# Editing an antibody Fv against a helix-turn-helix protein

The surface covered by this binder was mostly helical, with leucine and phenylalanine side chains set among arginines, lysines and acidic residues. It belonged to a helix-turn-helix domain-containing protein from Gammaproteobacteria.

Target sequence: MINLIFLNVLRLSNAAPLRVKNCKNELSIFRKFNELIEDHFMEHWSLAQYASHLAITEARLNEICKRLADISSKKLIFDRQMQEAKRLLIFTDDSINEICYQLGFKDPAYFSRFFQRHAGIRPSDFRNQHIQQ

Starting Fv: VH: DVQLQESGPSLVKPSQTLSLTCSVTGDVPKNELVSWIRKFPGNRLEYMGFVLNKDKKLYNPSLKSRISITRDTSKNQYYLDLNSVTTEDTATYYCANSGFDYWGQGTLVTVSA VL: DIVLTQSPATLSVTPGNSVSLSCRASQSVDNELHWYQQKSHESPRLLIKYATTLVSGIPSRFSGSGSGTDFTLSINSVETEDFGMYFCQQLGELPYTFGGGTKLEIK

Co-folded model of the target and the binder:
Amino acid sequence: MINLIFLNVLRLSNAAPLRVKNCKNELSIFRKFNELIEDHFMEHWSLAQYASHLAITEARLNEICKRLADISSKKLIFDRQMQEAKRLLIFTDDSINEICYQLGFKDPAYFSRFFQRHAGIRPSDFRNQHIQQ
Amino acid sequence: DVQLQESGPSLVKPSQTLSLTCSVTGDVPKNELVSWIRKFPGNRLEYMGFVLNKDKKLYNPSLKSRISITRDTSKNQYYLDLNSVTTEDTATYYCANSGFDYWGQGTLVTVSA
Amino acid sequence: DIVLTQSPATLSVTPGNSVSLSCRASQSVDNELHWYQQKSHESPRLLIKYATTLVSGIPSRFSGSGSGTDFTLSINSVETEDFGMYFCQQLGELPYTFGGGTKLEIK
């Protein structure tokens, strides 16, 4: 009984049944994808551009991201863009339009809708909630 | 820029649990992967493991039943627990980001009676 | 586990001369190999990633070459701040492993 319970805890701790070969390749791609995001998220690369640099398909990239992180490849990119948007809103006095262009968006109206879709509130409202800092 | 800082006790008795915290600050991606590495006397480095986003965890098989790595994403903190330590677990413990381009300064943990 | 063998264990050099440090893997790791410098009481400093890519902020006198099983870190015209320990790390297969290190010291 104790060995069975212990084995089940170990299996739950490694919840995804990762094979060493598959895990090795997928972890490498996932690590490289995150490095590319950090380098290029303000350049607004398409998923096709990311996948091409990784020598895989968009579908394969998305499968890897979902398997390893339970997050789509697009969501990972959007999360990094949103993190920087939030940082600029909280820690600078830059206008919403200036932040839009600093993040590589071309249209402030689109940026505001993008932000609201992902944060649940408008950029200006987000800033006002956090201005105590 | 990303900053990592290890904290925890510098002295632990044999058979106890070694518990360390890695605090991550700066411009950190929400889904940052953090690894634990230790350096033994004599300059041997050992990769201990990491936690993937959410509940997925991968550990060095040499430590499998003794190690637990967890995270608190709201605090950007990562926790290492190593159970049933012996003097052979005396080492400097590091945390590092997924790219290994940022490391904490390291914390020396001595296991001694 | 993949074993990384670094040679020589110690390398004595006069500043201004060039050196090469070797790391050999027990099986292919493709280009998944990193090089680190570690000085006394400091954490490791990433110098080269993916065998050949110089990390931003690292002096251009450092370079990396090789793929598969045989890798080299080269330091052109060693400076006094370069003395310390050098480690390679493979990321081709879990668990990730490190070499035993090469100590670079003043001759």

All structures and changes in binding described here were computed, not measured. Binder residues are marked VH or VL, and unmarked residues belong to the target. Numbering is sequential along each chain. Each round edited the incumbent, the best design so far.

## Round 1: VL Y50R + VL Y96F

VL Tyr50 lay against Lys32 and hydrogen-bonded to Arg31 and Glu35, while VL Tyr96 also bonded to Arg31. The variant's predicted association was disfavored relative to the incumbent.

It could not be placed reliably. Phenylalanine lacks tyrosine's hydroxyl, and arginine may have been repelled by Arg31 and Lys32.

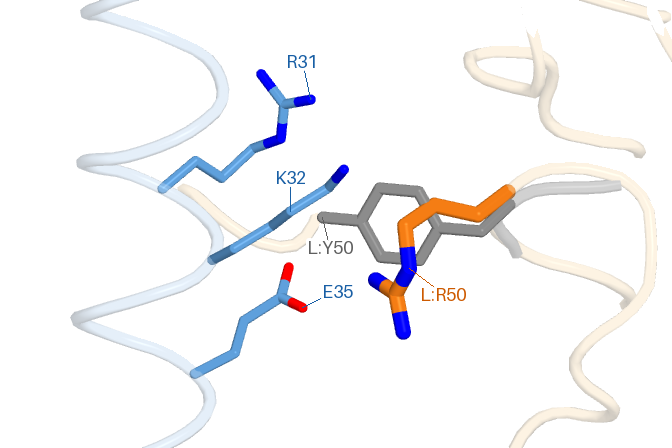
VL Y50R overlaid on the earlier pose, with the old side chain gray, the new one orange, and target Arg31, Lys32 and Glu35 blue. Here and below, any dashes link polar atoms that lie close in one sampled model; some don't hold up in repeat predictions, and the text doesn't count them.

## Round 2: VH F50Y + VL G92Q

VH Phe50 rested on Leu27, and VL Gly92 grazed Lys24. The computed call was that binding went down.

No dependable structure emerged. A hydroxyl beside the nonpolar Leu27, or the loss of glycine's backbone freedom, could have been responsible.

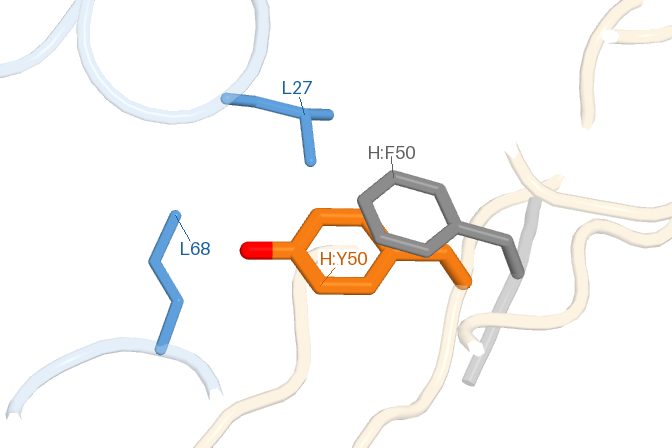
VH F50Y with target Leu27 and Leu68.

## Round 3: VH G99S + VL E93A

VH Gly99 brushed Glu35, and VL Glu93 leaned on Lys24. Predicted affinity was similar, so the incumbent stayed.

In a shifted pose, VH Ser99 lightly touched Arg31 and Glu35, VL Ala93 just reached Lys24, and VH Lys30 approached the like-charged Lys75. The glutamate seemed dispensable, although opposing effects could have cancelled.

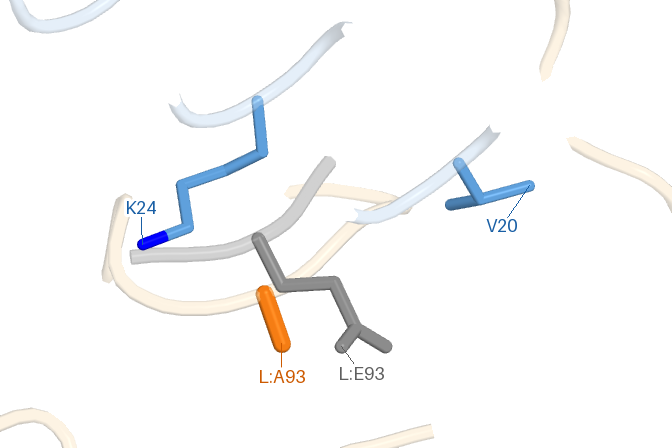
VL E93A with target Val20 and Lys24.

## Round 4: VL L91Y + VL Y96F

Both CDR-L3 residues met Arg31, VL Leu91 through packing and VL Tyr96 through a hydrogen bond. Checked in silico, the pair looked like a downgrade.

The new contacts were uncertain. Both variants lacking the VL Tyr96 hydroxyl had now lost, but crowding by VL Tyr91 was also plausible.

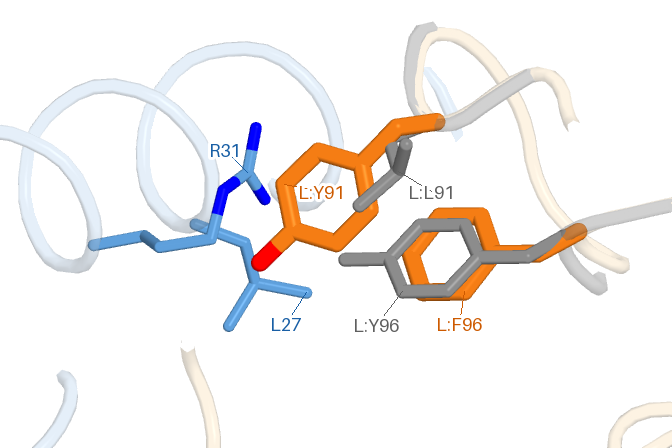
VL L91Y + VL Y96F overlaid on the earlier pose, with target Leu27 and Arg31.

## Round 5: VH D27E + VH L33I + VH L52Y + VL L94I

VH Asp27 formed a salt bridge with Arg80, close to Glu38 and Glu84. VH Leu33 had no stable partner, VH Leu52 met Leu68, and VL Leu94 met Leu27. The prediction classed the set as affinity-reducing.

Reshaping the leucines may have spoiled their fit, but no trustworthy pose was available and no edit was isolated.

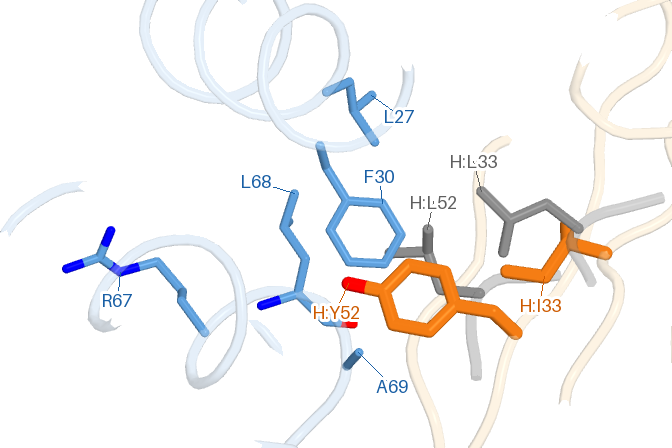
VH L52Y + VH L33I overlaid on the earlier pose, with target Leu27, Phe30 and Leu68.

## Round 6: VL E32Q + VL E93D

VL Glu32 hydrogen-bonded to Ser28 and formed salt bridges with Arg31 and Lys32, while VL Glu93 contacted Lys24. If tested, the variant was expected to finish behind the incumbent.

Its placement was unresolved. Glutamine keeps glutamate's shape without its charge, so lost salt bridges were a likely cost.

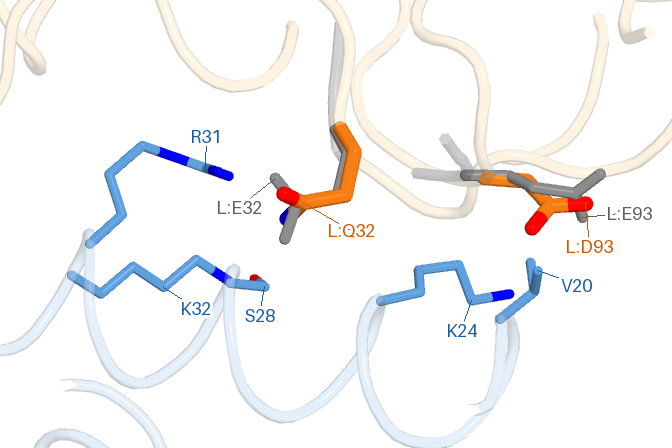
VL E32Q + VL E93D overlaid on the earlier pose, with target Lys24, Ser28, Arg31 and Lys32.

## Round 7: VH P29A + VH N31Y

VH Pro29 skimmed Glu38 and Gln83, and VH Asn31 skimmed Ile71 and Leu76. Modelled association was less favorable than the incumbent's.

The pose was uncertain, and such faint original contacts explained little. Proline may have helped hold CDR-H1 in shape.

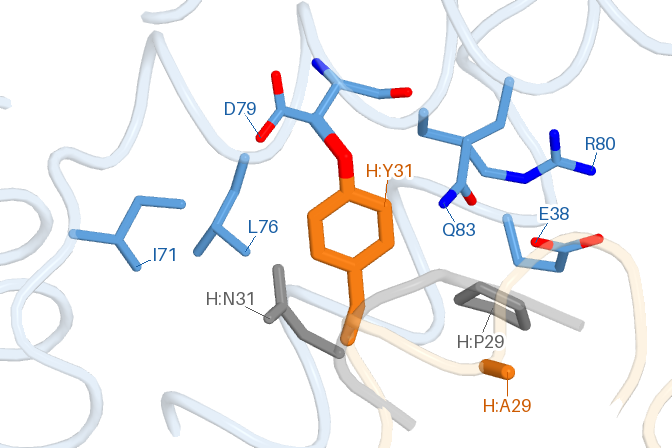
VH P29A + VH N31Y with target Glu38, Ile71, Leu76 and Gln83.

## Round 8: VH L33F + VH G99R

VH Leu33 lacked a lasting contact, and VH Gly99 only grazed Glu35. Predicted binding was flat, and the starting design remained the incumbent.

Arginine could in principle pair with nearby acidic residues, but no reliable structure supported that idea.

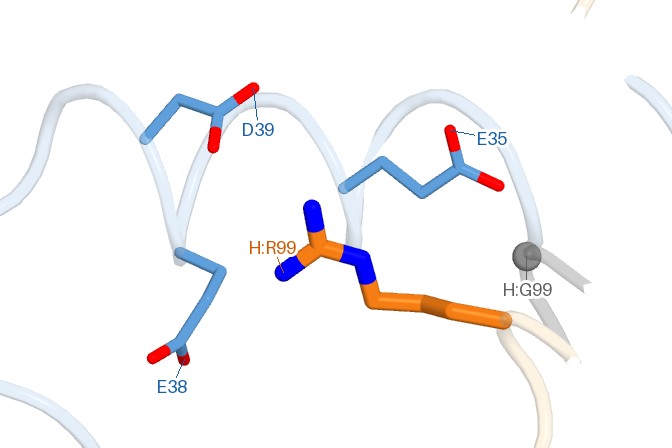
VH G99R with target Glu35, Glu38 and Asp39.

## Round 9: VH V28A + VH L58W

VH Val28 made a backbone hydrogen bond to Gln83, and VH Leu58 brushed Cys23. Predicted affinity was higher, and both edits were carried forward.

VH Ala28 kept the bond, while VH Trp58 found no consistent partner. The pose shifted, and the VH Asp27 backbone also bonded to Gln83, suggesting an indirect benefit that the new side chains' contacts did not explain.

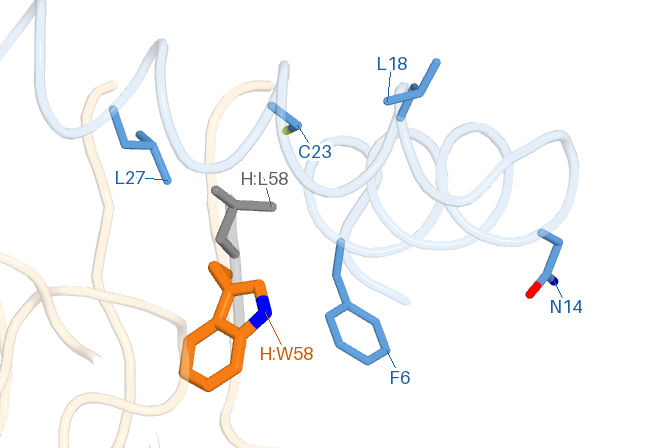
VH L58W with target Phe6, Asn14, Leu18, Cys23 and Leu27.

## Round 10: VH K30Y + VH E32N + VH L33Y + VH S98W

VH Lys30, VH Glu32 and VH Leu33 had no persistent contacts, and VH Ser98 scarcely reached Arg31. In silico this looked like an upgrade, and it became the incumbent.

VH Tyr33 and VH Trp98 settled against Phe30, the tryptophan also covering Arg31. VH Tyr30 brushed Asn34, Glu38, Arg80 and Gln83, while VH Asn32 stayed unengaged. The new aromatic packing probably outweighed a backbone hydrogen bond from VL Gly92 to Lys24, lost as the pose moved.

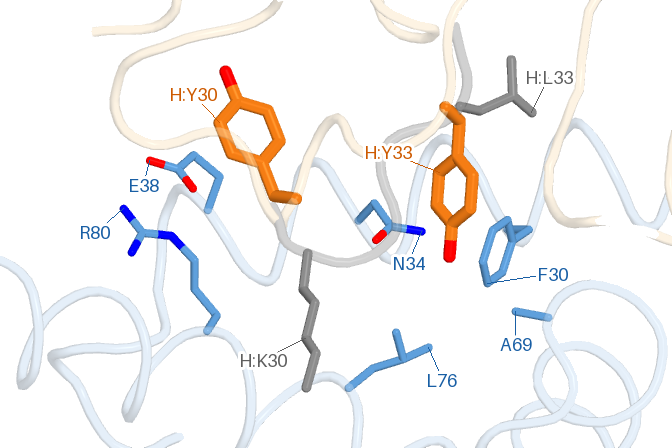
VH K30Y + VH L33Y, with the old binder overlaid on the new pose, near target Phe30, Glu38, Ala69 and Arg80.

## Round 11: VH W58F + VL E93D

VH Trp58 had no regular partner, while VL Glu93 now formed a salt bridge with Lys24. The variant was expected to come out level with the incumbent and was not kept.

After a pose shift, VH Phe58 grazed Leu7, and VL Asp93 contacted Lys24 without the bridge. Neither the tryptophan nor that bridge appeared essential.

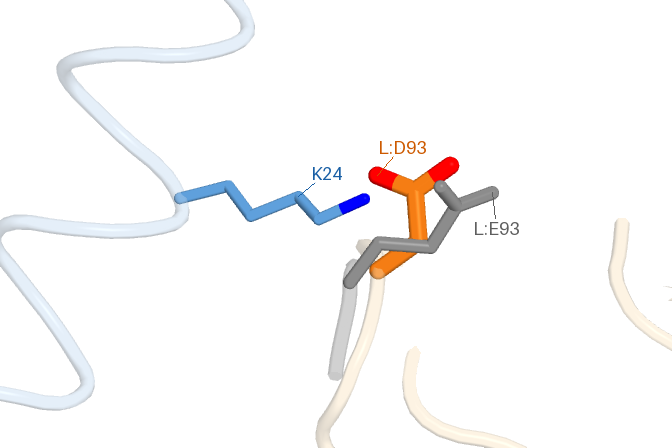
VL E93D with target Lys24.

## Round 12: VH K56M + VH G99T

VH Lys56 formed a salt bridge with Asp70, and VH Gly99 sat at the edge of Glu35. Predicted association was favored over the incumbent, so both edits stayed.

VH Met56 nestled against Leu68, and VH Thr99 against Glu35. In the adjusted pose, VH Tyr33 reached Ala69, VH Asn53 hydrogen-bonded to the Leu68 backbone, and the VH Trp98 backbone bonded to Arg31. Closer VH packing apparently repaid the loss of salt bridges to Asp70 and between VL Glu93 and Lys24.

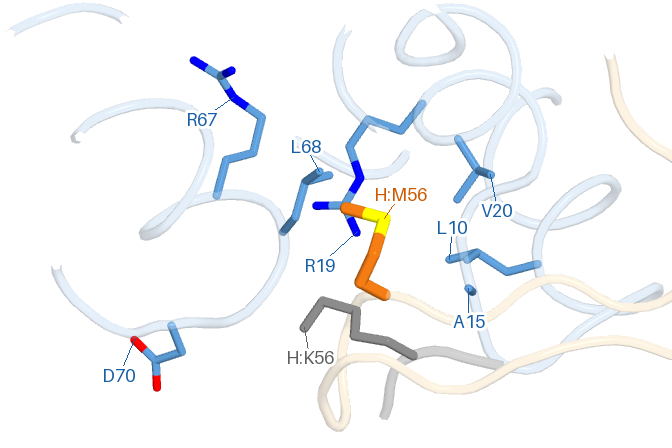
VH K56M with target Arg67, Leu68 and Asp70.

## Round 13: VH Y30K + VH W98S

These edits restored starting residues. VH Tyr30 lay against Asp79 and Arg80, while VH Trp98 spanned Leu27, Phe30 and Arg31. The computed call was that binding fell sharply.

No credible pose remained. Lysine beside Arg80 may have been repelled, and serine could hardly fill a tryptophan's space. The aromatic pair mattered, though their separate shares remained unknown.

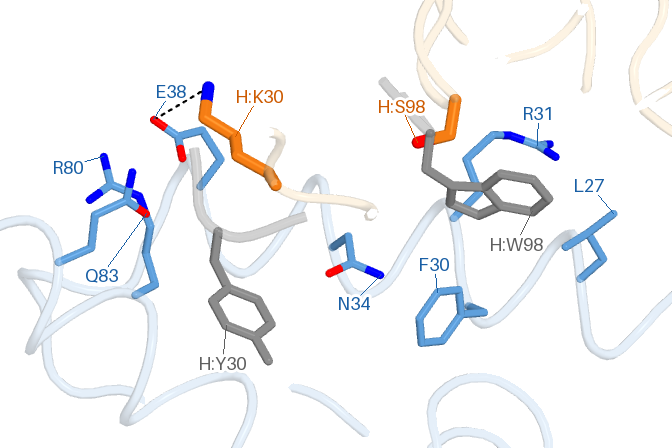
VH Y30K + VH W98S with target Leu27, Phe30, Arg31 and Arg80.

## Round 14: VH N31T + VH L52P

VH Asn31 lightly touched Asn34, and VH Leu52 pressed against Phe30 and Leu68. Predicted affinity was far lower than the incumbent's.

VH Thr31 grazed Leu76, and VH Pro52 retained only Leu68. The pose moved, separating VH Tyr30 from Arg80 and VH Tyr33 from Phe30, and breaking the VH Asn53 bond to Leu68. Proline may have distorted CDR-H2, at a cost that new VL bonds to Arg31 did not offset.

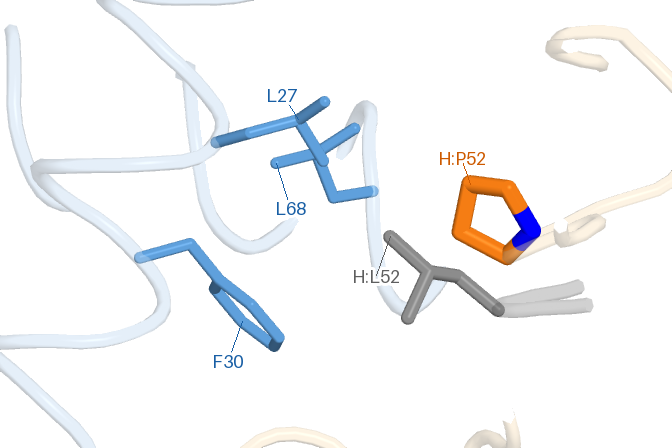
VH L52P with target Leu27, Phe30 and Leu68.

## Round 15: VH D27E + VH F50L

VH Asp27 now rested against Arg87, and VH Phe50 against Leu27. The pair was computed to be affinity-reducing.

VH Glu27 gained a salt bridge to Arg87, and VH Leu50 still met Leu27. Despite other gains, the shifted pose lost contacts from VH Leu52 to Phe30 and VH Asn53 to Ala69, plus the VH Trp98 backbone bond. Added charge pairing seemed a poor trade for that central fit.

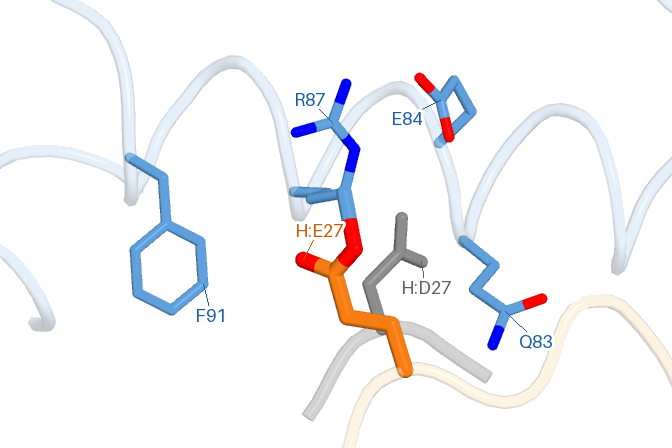
VH D27E with target Gln83, Glu84, Arg87 and Phe91.

## Round 16: VH N53S + VL E93D

VH Asn53 bonded to the Leu68 backbone and contacted Ala69, while VL Glu93 no longer had a stable partner. The variant was expected to come out ahead, and both edits were kept.

VH Ser53 preserved both interactions, VL Asp93 brushed Lys24, and VL Tyr96 lost its hydrogen bond to Arg31. These contacts did not explain the gain, although serine may make the same bond with less side-chain motion to restrain.

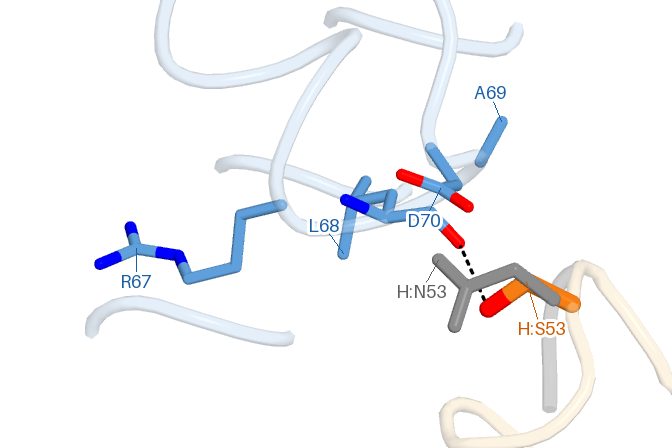
VH N53S with target Arg67, Leu68, Ala69 and Asp70.

## What this target wants from a binder

The best design came from round 16, with a confidently modelled interface and far better predicted binding than the start. It carried VH V28A + K30Y + E32N + L33Y + N53S + K56M + L58W + S98W + G99T, together with VL E93D.

Final Fv: VH: DVQLQESGPSLVKPSQTLSLTCSVTGDAPYNNYVSWIRKFPGNRLEYMGFVLSKDMKWYNPSLKSRISITRDTSKNQYYLDLNSVTTEDTATYYCANWTFDYWGQGTLVTVSA VL: DIVLTQSPATLSVTPGNSVSLSCRASQSVDNELHWYQQKSHESPRLLIKYATTLVSGIPSRFSGSGSGTDFTLSINSVETEDFGMYFCQQLGDLPYTFGGGTKLEIK

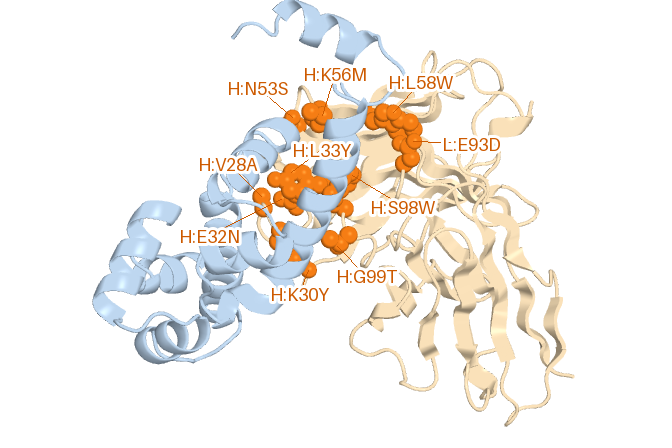
The final complex, with the target pale blue, the binder pale orange, and side chains that differ from the start as orange spheres.

The predictions favored aromatic and nonpolar cover over Leu27, Phe30, Leu68 and Ala69, supplied by VH Tyr33, Phe50, Leu52, Met56 and Trp98. Around that center, they favored VH Tyr30 hydrogen-bonding to Glu38 beside Arg80, and small polar side chains at VH 53 and VH 99. On the VL side, the best design retained acidic VL Glu32 for Lys32, VL Tyr50 for Glu35, and VL Leu91 and VL Tyr96 against Arg31. VH 58 and VL 93 appeared more tolerant.

Because edits always came in groups, the warnings are inferences. The predictions argued against removing the VH 30 and VH 98 aromatics together, replacing VH Phe50, putting proline or tyrosine at VH 52, neutralizing VL Glu32, or placing a positive charge at VL 50.